The target was the core-binding domain of a XerD-like tyrosine recombinase from Streptococcus mutans. Its site was a mostly helical surface, where nonpolar side chains lay among lysines and other polar residues.

Target sequence: MITFISKFLASKSLTLNSQKSYLYDLQQFAEIIGEEVTPNKLKLYEQSLADLKVSAKKRKISAVNQFLFFLY

Starting design, an 80-residue minibinder: MSEAKKELAEYLEGKIEEALKEAKGKSGSERREYIELARELAKTYIFFVEVSPNPSPAQKIALALYFGEGYDELVEQASN

The two are predicted to dock like this:
């Protein structure tokens, strides 16, 4: 999981600040998911966002969706 | 569809509806942020959940969000 984050970021044309934001969000995602994305772990990930402001929650889910489309 | 996928589907359907209901009481950028959250949840939903040839009401909402159609109507329909 974590090894693919750098490949994903290299595939995008990003500013330095954008790379930092994606990296932070995707590292948090990878910590919860571990080696393999499963429906149960995706549910746990979204639940972990419950206390965030809407803007932060949207940003994180957007980054995760883009990464998932890259992987699969 | 596996039991775990069914649970994810139902969970995401609820979160999409919750985001649309939150948007209803908002205007401007805050309304837009809740709509965008609902759309991102719909993308996750469509990615993992098989959509029937005869989509349920919840699947129709997710598809409309995914394709970027009728946001204001979807927000108003969430009022129940």
């Amino acid at each position: 999981m974590i090894t693919f984050i750098s490949k994903f970021l290299a595939s995008k044309s990003l500013t330095l600040n954008s790379q930092k934001s994606y990296l932070y969000d995707l590292q948090q995602f990878a910590e919860i998911i571990g080696e393999e994305v499963t429906p149960n772990k995706l549910k746990l990930y979204e639940q972990s966002l419950a206390d965030l402001k809407v803007s932060a929650k949207k940003r994180k889910i957007s980054a995760v969706n883009q990464f998932l489309f890259f992987l699969y | 569809m596996s039991e775990a996928k069914k649970e994810l589907a139902e969970y995401l359907e609820g979160k999409i509806e919750e985001a649309l209901k939150e948007a209803k009481g908002k205007s401007g950028s805050e309304r837009r942020e809740y709509i965008e959250l609902a759309r991102e949840l719909a993308k996750t939903y469509i990615f993992f959940v098989e959509v029937s040839p005869n989509p349920s009401p919840a699947q129709k909402i997710a598809l409309a969000l995914y394709f970027g159609e009728g946001y204001d109507e979807l927000v108003e329909q969430a009022s129940n």

The binder met the site with its first two helices. Helix 1 ran along the target from Pro39 to Gln47, and helix 2 mainly followed the stretch from Val54 to Tyr72. Each mutant was made from, and compared with, the best design so far, called the reference. All structures and outcomes here were computed by a prediction model, and none was measured in an assay.

The first mutant was p.Lys5Glu/p.Glu17Asn, in helix 1. Binder Lys5 lay against target Pro39, while Glu17 made no lasting contact. The model indicated improved binding, and this became the reference. Glu5 only grazed the proline and Asn17 stayed clear of the target, so the contacts did not explain the gain.

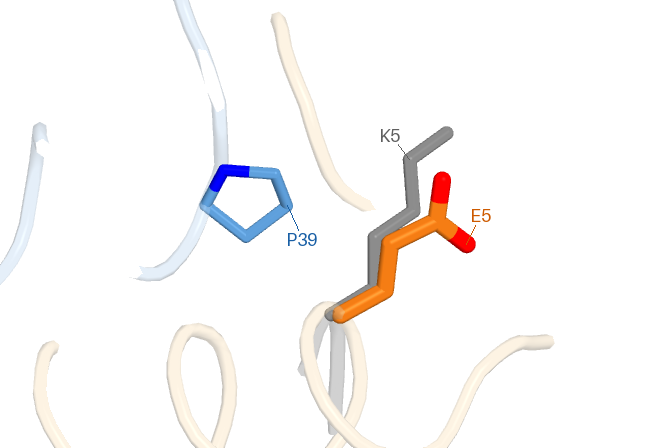
The change p.Lys5Glu beside target Pro39, with the old side chain in gray, the new one in orange and the target in blue. Here and below, any dashes link polar atoms that lie close in one sampled model; the discussion ignores those that don't recur across predictions.

In p.Tyr11Phe/p.Lys43Gln, the replaced tyrosine of helix 1 had rested on target Lys43, Glu46 and Gln47 and hydrogen-bonded to Glu46. The binder's own Lys43, in helix 2, had just brushed target Asn65. This sequence was predicted to bind more loosely and was set aside. Phe11 kept the packing but, lacking a hydroxyl, lost the hydrogen bond, and binder Lys15 left target Glu46. The lost bond probably outweighed the new packing of binder Gln43 and Leu12 on target Asn65 and Glu46, though neither change was tested alone.

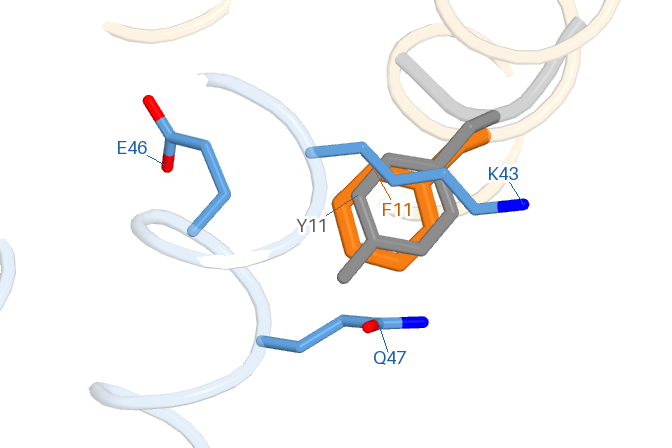
The change p.Tyr11Phe with target Lys43, Glu46 and Gln47.

The change p.Glu36Trp replaced a helix 2 glutamate that lay against target Lys58 and formed a salt bridge with it. The modelled complex stayed about as strong as before, and the reference stood. Trp36 hardly reached the lysine, but binder Glu33 took up the salt bridge, which suggested that one acidic residue could cover for its neighbor.

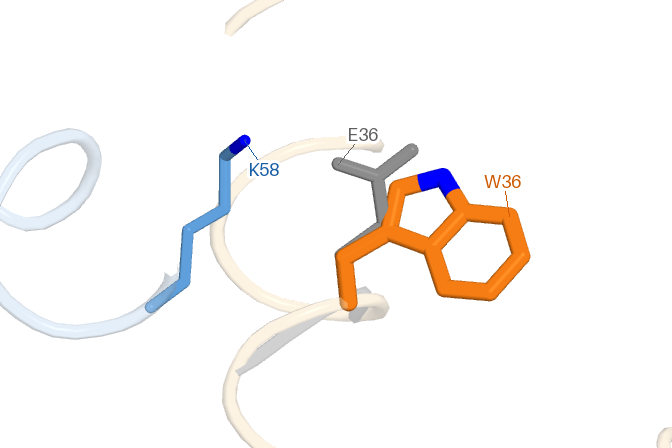
The change p.Glu36Trp beside target Lys58.

Next came p.Leu8Phe/p.Arg32Lys. Binder Leu8, in helix 1, sat against target Pro39, Leu42 and Lys43, whereas Arg32, in helix 2, had no regular partner. The pair had no appreciable effect on predicted binding and was not kept. Phe8 covered the same patch, while binder Phe47 lost target Phe69, and binder Phe48 traded target Val37 and Leu68 for Pro39. The larger ring apparently fitted, with some rearrangement and no net benefit.

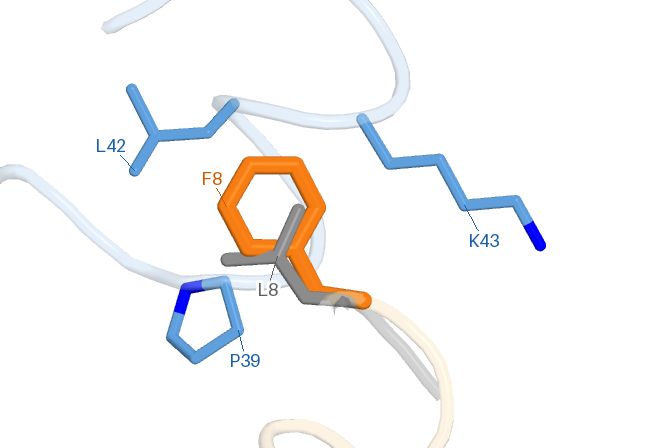
The change p.Leu8Phe among target Pro39, Leu42 and Lys43.

The mutant p.Glu36Tyr/p.Leu37Gln altered both the glutamate paired with target Lys58 and the adjacent leucine, which lay across target Val54, Lys57 and Lys58. In the model, the combination seemed strongly unfavorable to binding, and it was dropped. The binder could not be placed reliably, so no new contacts could be read. Since position 36 had already tolerated an aromatic ring, the likelier cause was the loss of leucine, whose nonpolar surface suits valine and the hydrocarbon stems of lysines.

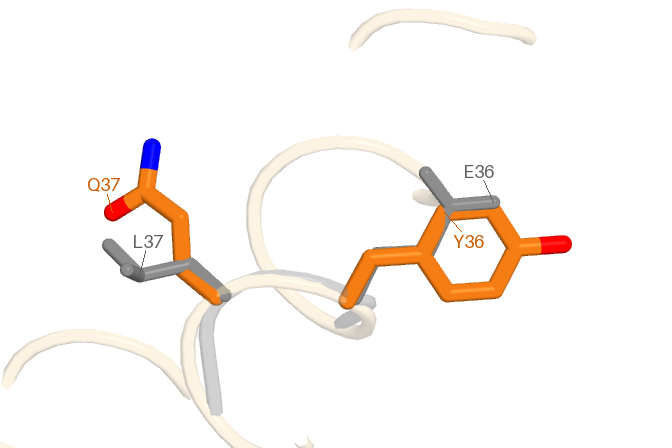
The changes p.Glu36Tyr/p.Leu37Gln, with the old binder superimposed on the new pose.

With p.Glu5Lys/p.Ser52Glu/p.Gly70Asp, the glutamate that grazed target Pro39 reverted to lysine, and two loop residues outside the interface became acidic. The model reported essentially unaltered binding, so the reference remained. Lys5 settled back onto the proline, and neither loop residue engaged the target. The charge at position 5 therefore did not appear decisive.

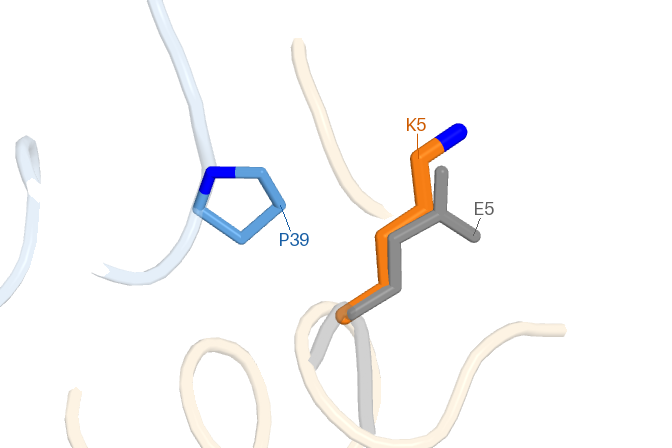
The change p.Glu5Lys next to target Pro39.

The mutant p.Tyr11His/p.Ile46Phe/p.Ser52Pro revisited the tyrosine bonded to target Glu46. Binder Ile46, in helix 2, and Ser52, in a loop, had no stable contacts with the target. The sequence was predicted to bind more tightly, and all three changes were carried forward. His11, a smaller ring that can also donate a hydrogen bond, kept both the bond and the packing on target Lys43, Glu46 and Gln47. Phe46 and Pro52 stayed off the target but might have steadied the binder's fold, so no single change could take the credit.

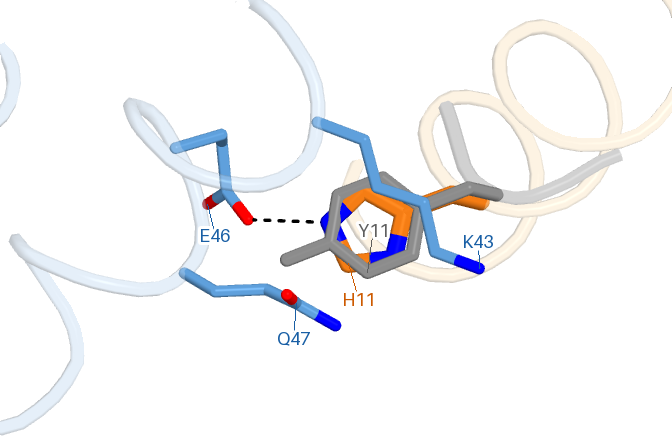
The change p.Tyr11His with target Lys43, Glu46 and Gln47.

In the middle of helix 2, p.Glu40Thr/p.Thr44Ser shortened two side chains that hydrogen-bonded to target Asn65. Binder Glu40 also leaned on target Ile61 and Ser62. With these changes the modelled complex weakened, and they were discarded. Ser44 still bonded to the asparagine, and Thr40 kept the packing and a backbone hydrogen bond, but the glutamate's side-chain bond was gone. Binder Glu36 also lost its salt bridge, and Leu41 parted from target Ile61. Side-chain reach probably mattered along this stretch.

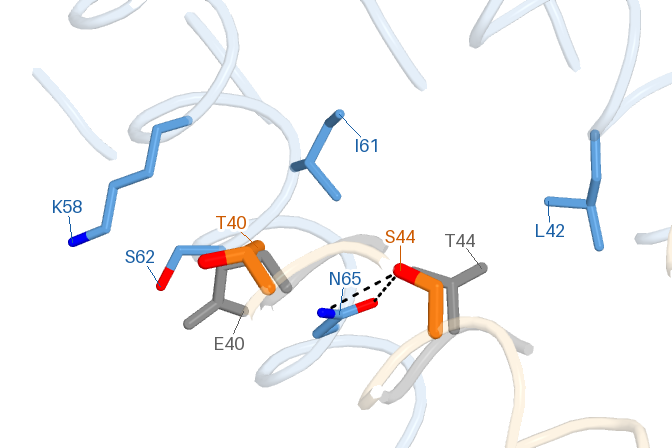
The changes p.Glu40Thr/p.Thr44Ser near target Lys58, Ile61, Ser62 and Asn65.

Back in helix 1, p.Glu5Lys/p.Leu8Phe/p.His11Phe replaced two residues then resting on target Pro39, along with the histidine bonded to target Glu46. The set weakened predicted binding and was not retained. All three positions still packed, and Phe8 now reached Glu46, but Phe11 could make no hydrogen bond. Because Lys5 and Phe8 had each been tolerated earlier, suspicion again fell on phenylalanine at position 11.

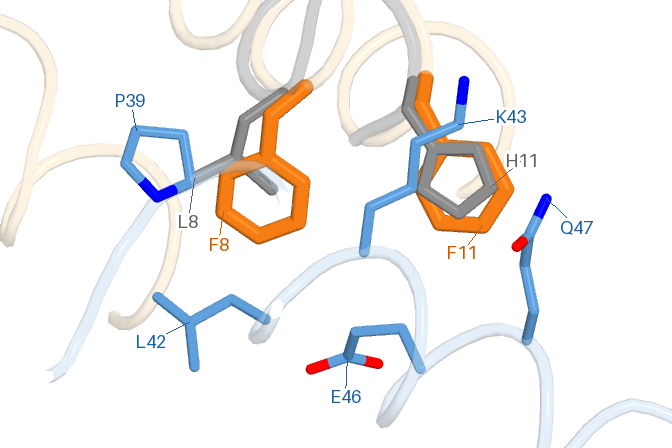
The changes p.Leu8Phe/p.His11Phe against target Pro39, Leu42, Lys43, Glu46 and Gln47.

The mutant p.Gly14Ala/p.Val51Ile enlarged a helix 1 residue and a loop residue, neither in regular contact with the target. The pair seemed inconsequential for computed binding, and the reference stood. Neither new side chain joined the interface, and a salt bridge gained between binder Glu33 and target Lys58 brought no evident advantage.

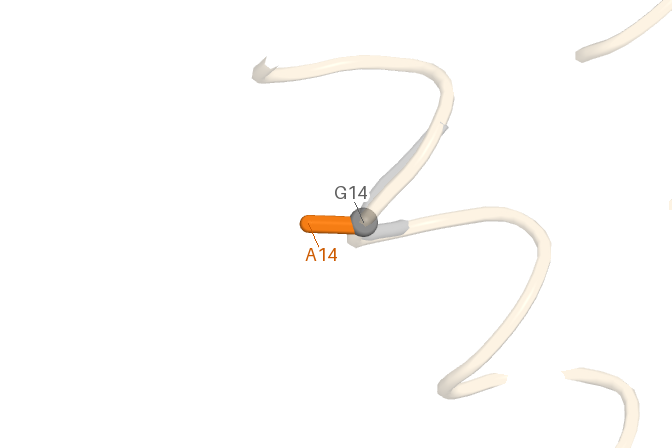
The change p.Gly14Ala, with no target residue near enough to show.

In p.Ile61Thr/p.Tyr71Glu, residues of binder helices 3 and 4, both outside the interface, became more polar. The model showed slightly improved binding, making this the reference. Thr61 and Glu71 found no partners on the target either, leaving the small gain unexplained.

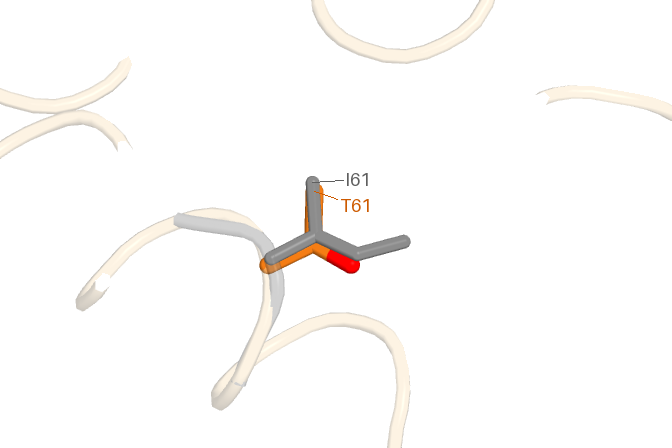
The change p.Ile61Thr in the binder, with no target residue close by.

The single change p.Phe48Met fell at the end of helix 2, where the ring touched target Val37 and Leu42. This sequence was expected to bind slightly more tightly and became the reference. Met48 kept Leu42 and exchanged Val37 for target Thr38 and Pro39. A flexible nonpolar chain probably followed this surface better than a rigid ring.

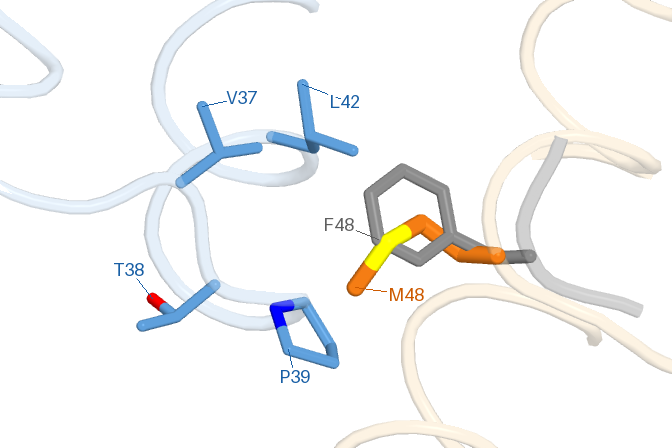
The change p.Phe48Met with target Val37, Thr38, Pro39 and Leu42.

The mutant p.His11Lys/p.Phe47Tyr involved both contact helices. Binder His11 was bonded to target Glu46, and Phe47 lay on target Leu68 and Tyr72. Owing to these changes the predicted complex weakened greatly, and they were dropped. No trustworthy placement of the binder emerged. Lysine may have lacked the ring's packing despite a charge suited to Glu46, or the tyrosine hydroxyl may have been unwelcome on a largely nonpolar patch. The two effects could not be separated.

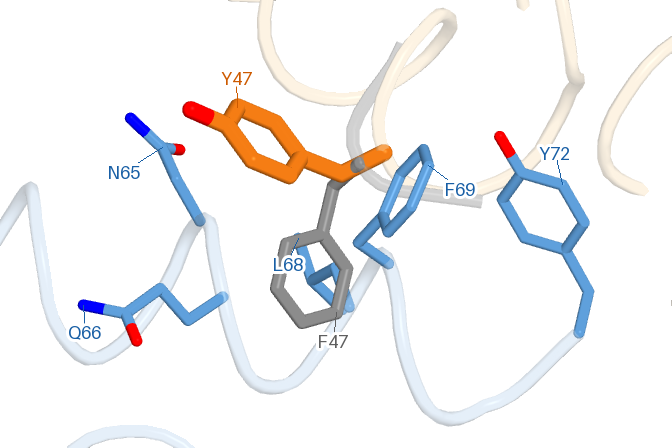
The change p.Phe47Tyr near target Asn65, Gln66, Leu68, Phe69 and Tyr72, with the old binder overlaid on the new pose.

Helix 2 received two large rings in p.Glu36Trp/p.Leu41Tyr, replacing the salt bridge partner of target Lys58 and a leucine that touched target Ile61. The pair reduced computed binding and was set aside. Trp36 lay on the lysine without a charge pairing, while Tyr41 kept Ile61 and hydrogen-bonded to target Glu46. Binder Lys15 gained a salt bridge to that glutamate but approached the like charge of target Lys57, and binder Ala4, His11 and Glu33 each lost some packing. The added bulk may have shifted the helices at a cost that the new bonds did not repay.

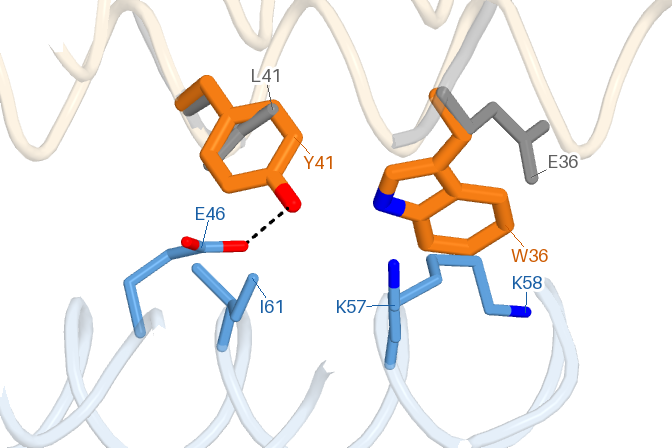
The changes p.Glu36Trp/p.Leu41Tyr with target Glu46, Lys57, Lys58 and Ile61.

The change p.Leu37Glu put a charge where the helix 2 leucine spanned target Val54, Lys57 and Lys58. It appeared unfavorable to modelled binding, and the leucine stayed. Glu37 kept Val54 and formed a salt bridge with Lys57, but no longer packed against either lysine. As the glutamine mutant had hinted, nonpolar contact seemed to matter here, even more than a complementary charge.

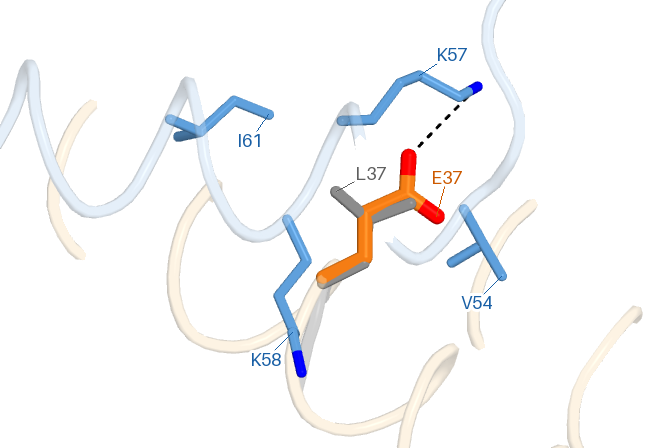
The change p.Leu37Glu among target Val54, Lys57, Lys58 and Ile61.

The mutant p.His11Tyr/p.Leu12Val/p.Met48Phe restored two starting residues and shortened a helix 1 leucine that skimmed target Glu46. Binder His11 had bonded to that glutamate, and Met48 had covered target Thr38, Pro39 and Leu42. The model returned impaired binding, and the reference held. Tyr11 preserved the packing and hydrogen bond, but neither Val12 nor Phe48 kept hold of the target. Lost packing at position 48 plausibly contributed, in line with methionine's earlier small advantage.

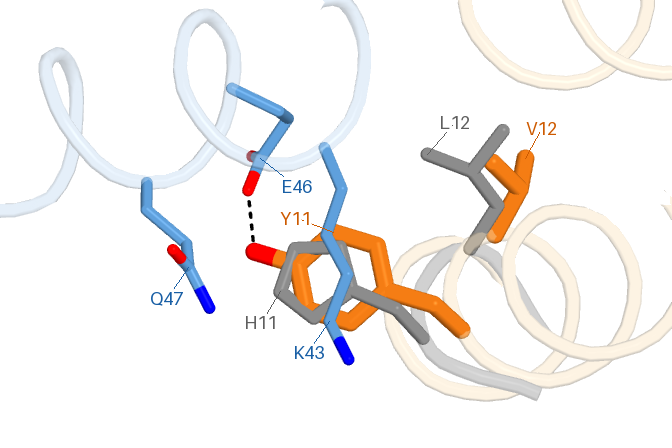
The changes p.His11Tyr/p.Leu12Val beside target Lys43, Glu46 and Gln47.

The best design overall thus carried p.Lys5Glu/p.Tyr11His/p.Glu17Asn/p.Ile46Phe/p.Phe48Met/p.Ser52Pro/p.Ile61Thr/p.Tyr71Glu. Its predicted binding was far better than that of the start, and its interface was modelled with confidence.

Final sequence: MSEAEKELAEHLEGKINEALKEAKGKSGSERREYIELARELAKTYFFMVEVPPNPSPAQKTALALYFGEGEDELVEQASN

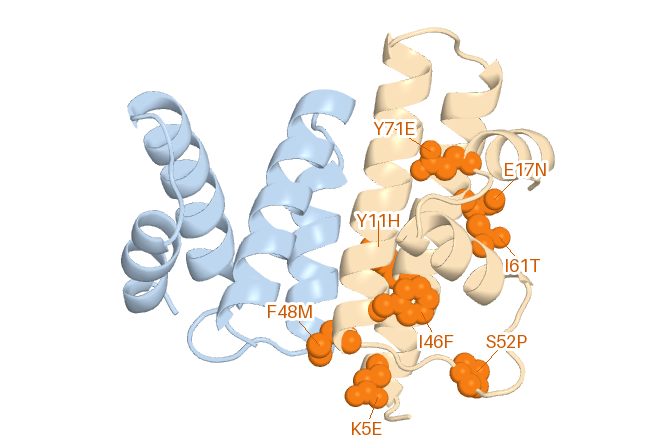
The whole final complex, with the target in pale blue, the binder in pale orange and the side chains that differ from the start as orange spheres.

On binder helix 1, the predictions favored nonpolar residues at positions 4 and 8 against target Pro39, with position 8 also covering target Leu42 and Lys43. At position 11 they favored a ring able to hydrogen-bond to target Glu46, histidine in the best design. On helix 2, they favored Leu37 across target Val54 and the lysine stems, and flexible Met48 on target Thr38, Pro39 and Leu42, both supported by single changes. The best design also kept Leu41 on target Ile61, Phe47 on target Leu68 and Tyr72, polar Glu40 and Thr44 bonded to target Asn65, and acids at positions 33 and 36 facing target Lys58.

The predictions argued against a polar or acidic residue at binder position 37, even one that gained a salt bridge. Less certainly, since these came in combinations, they disfavored phenylalanine at 11, lysine at 11 together with tyrosine at 47, shorter side chains at 40 and 44, and bulky rings at both 36 and 41.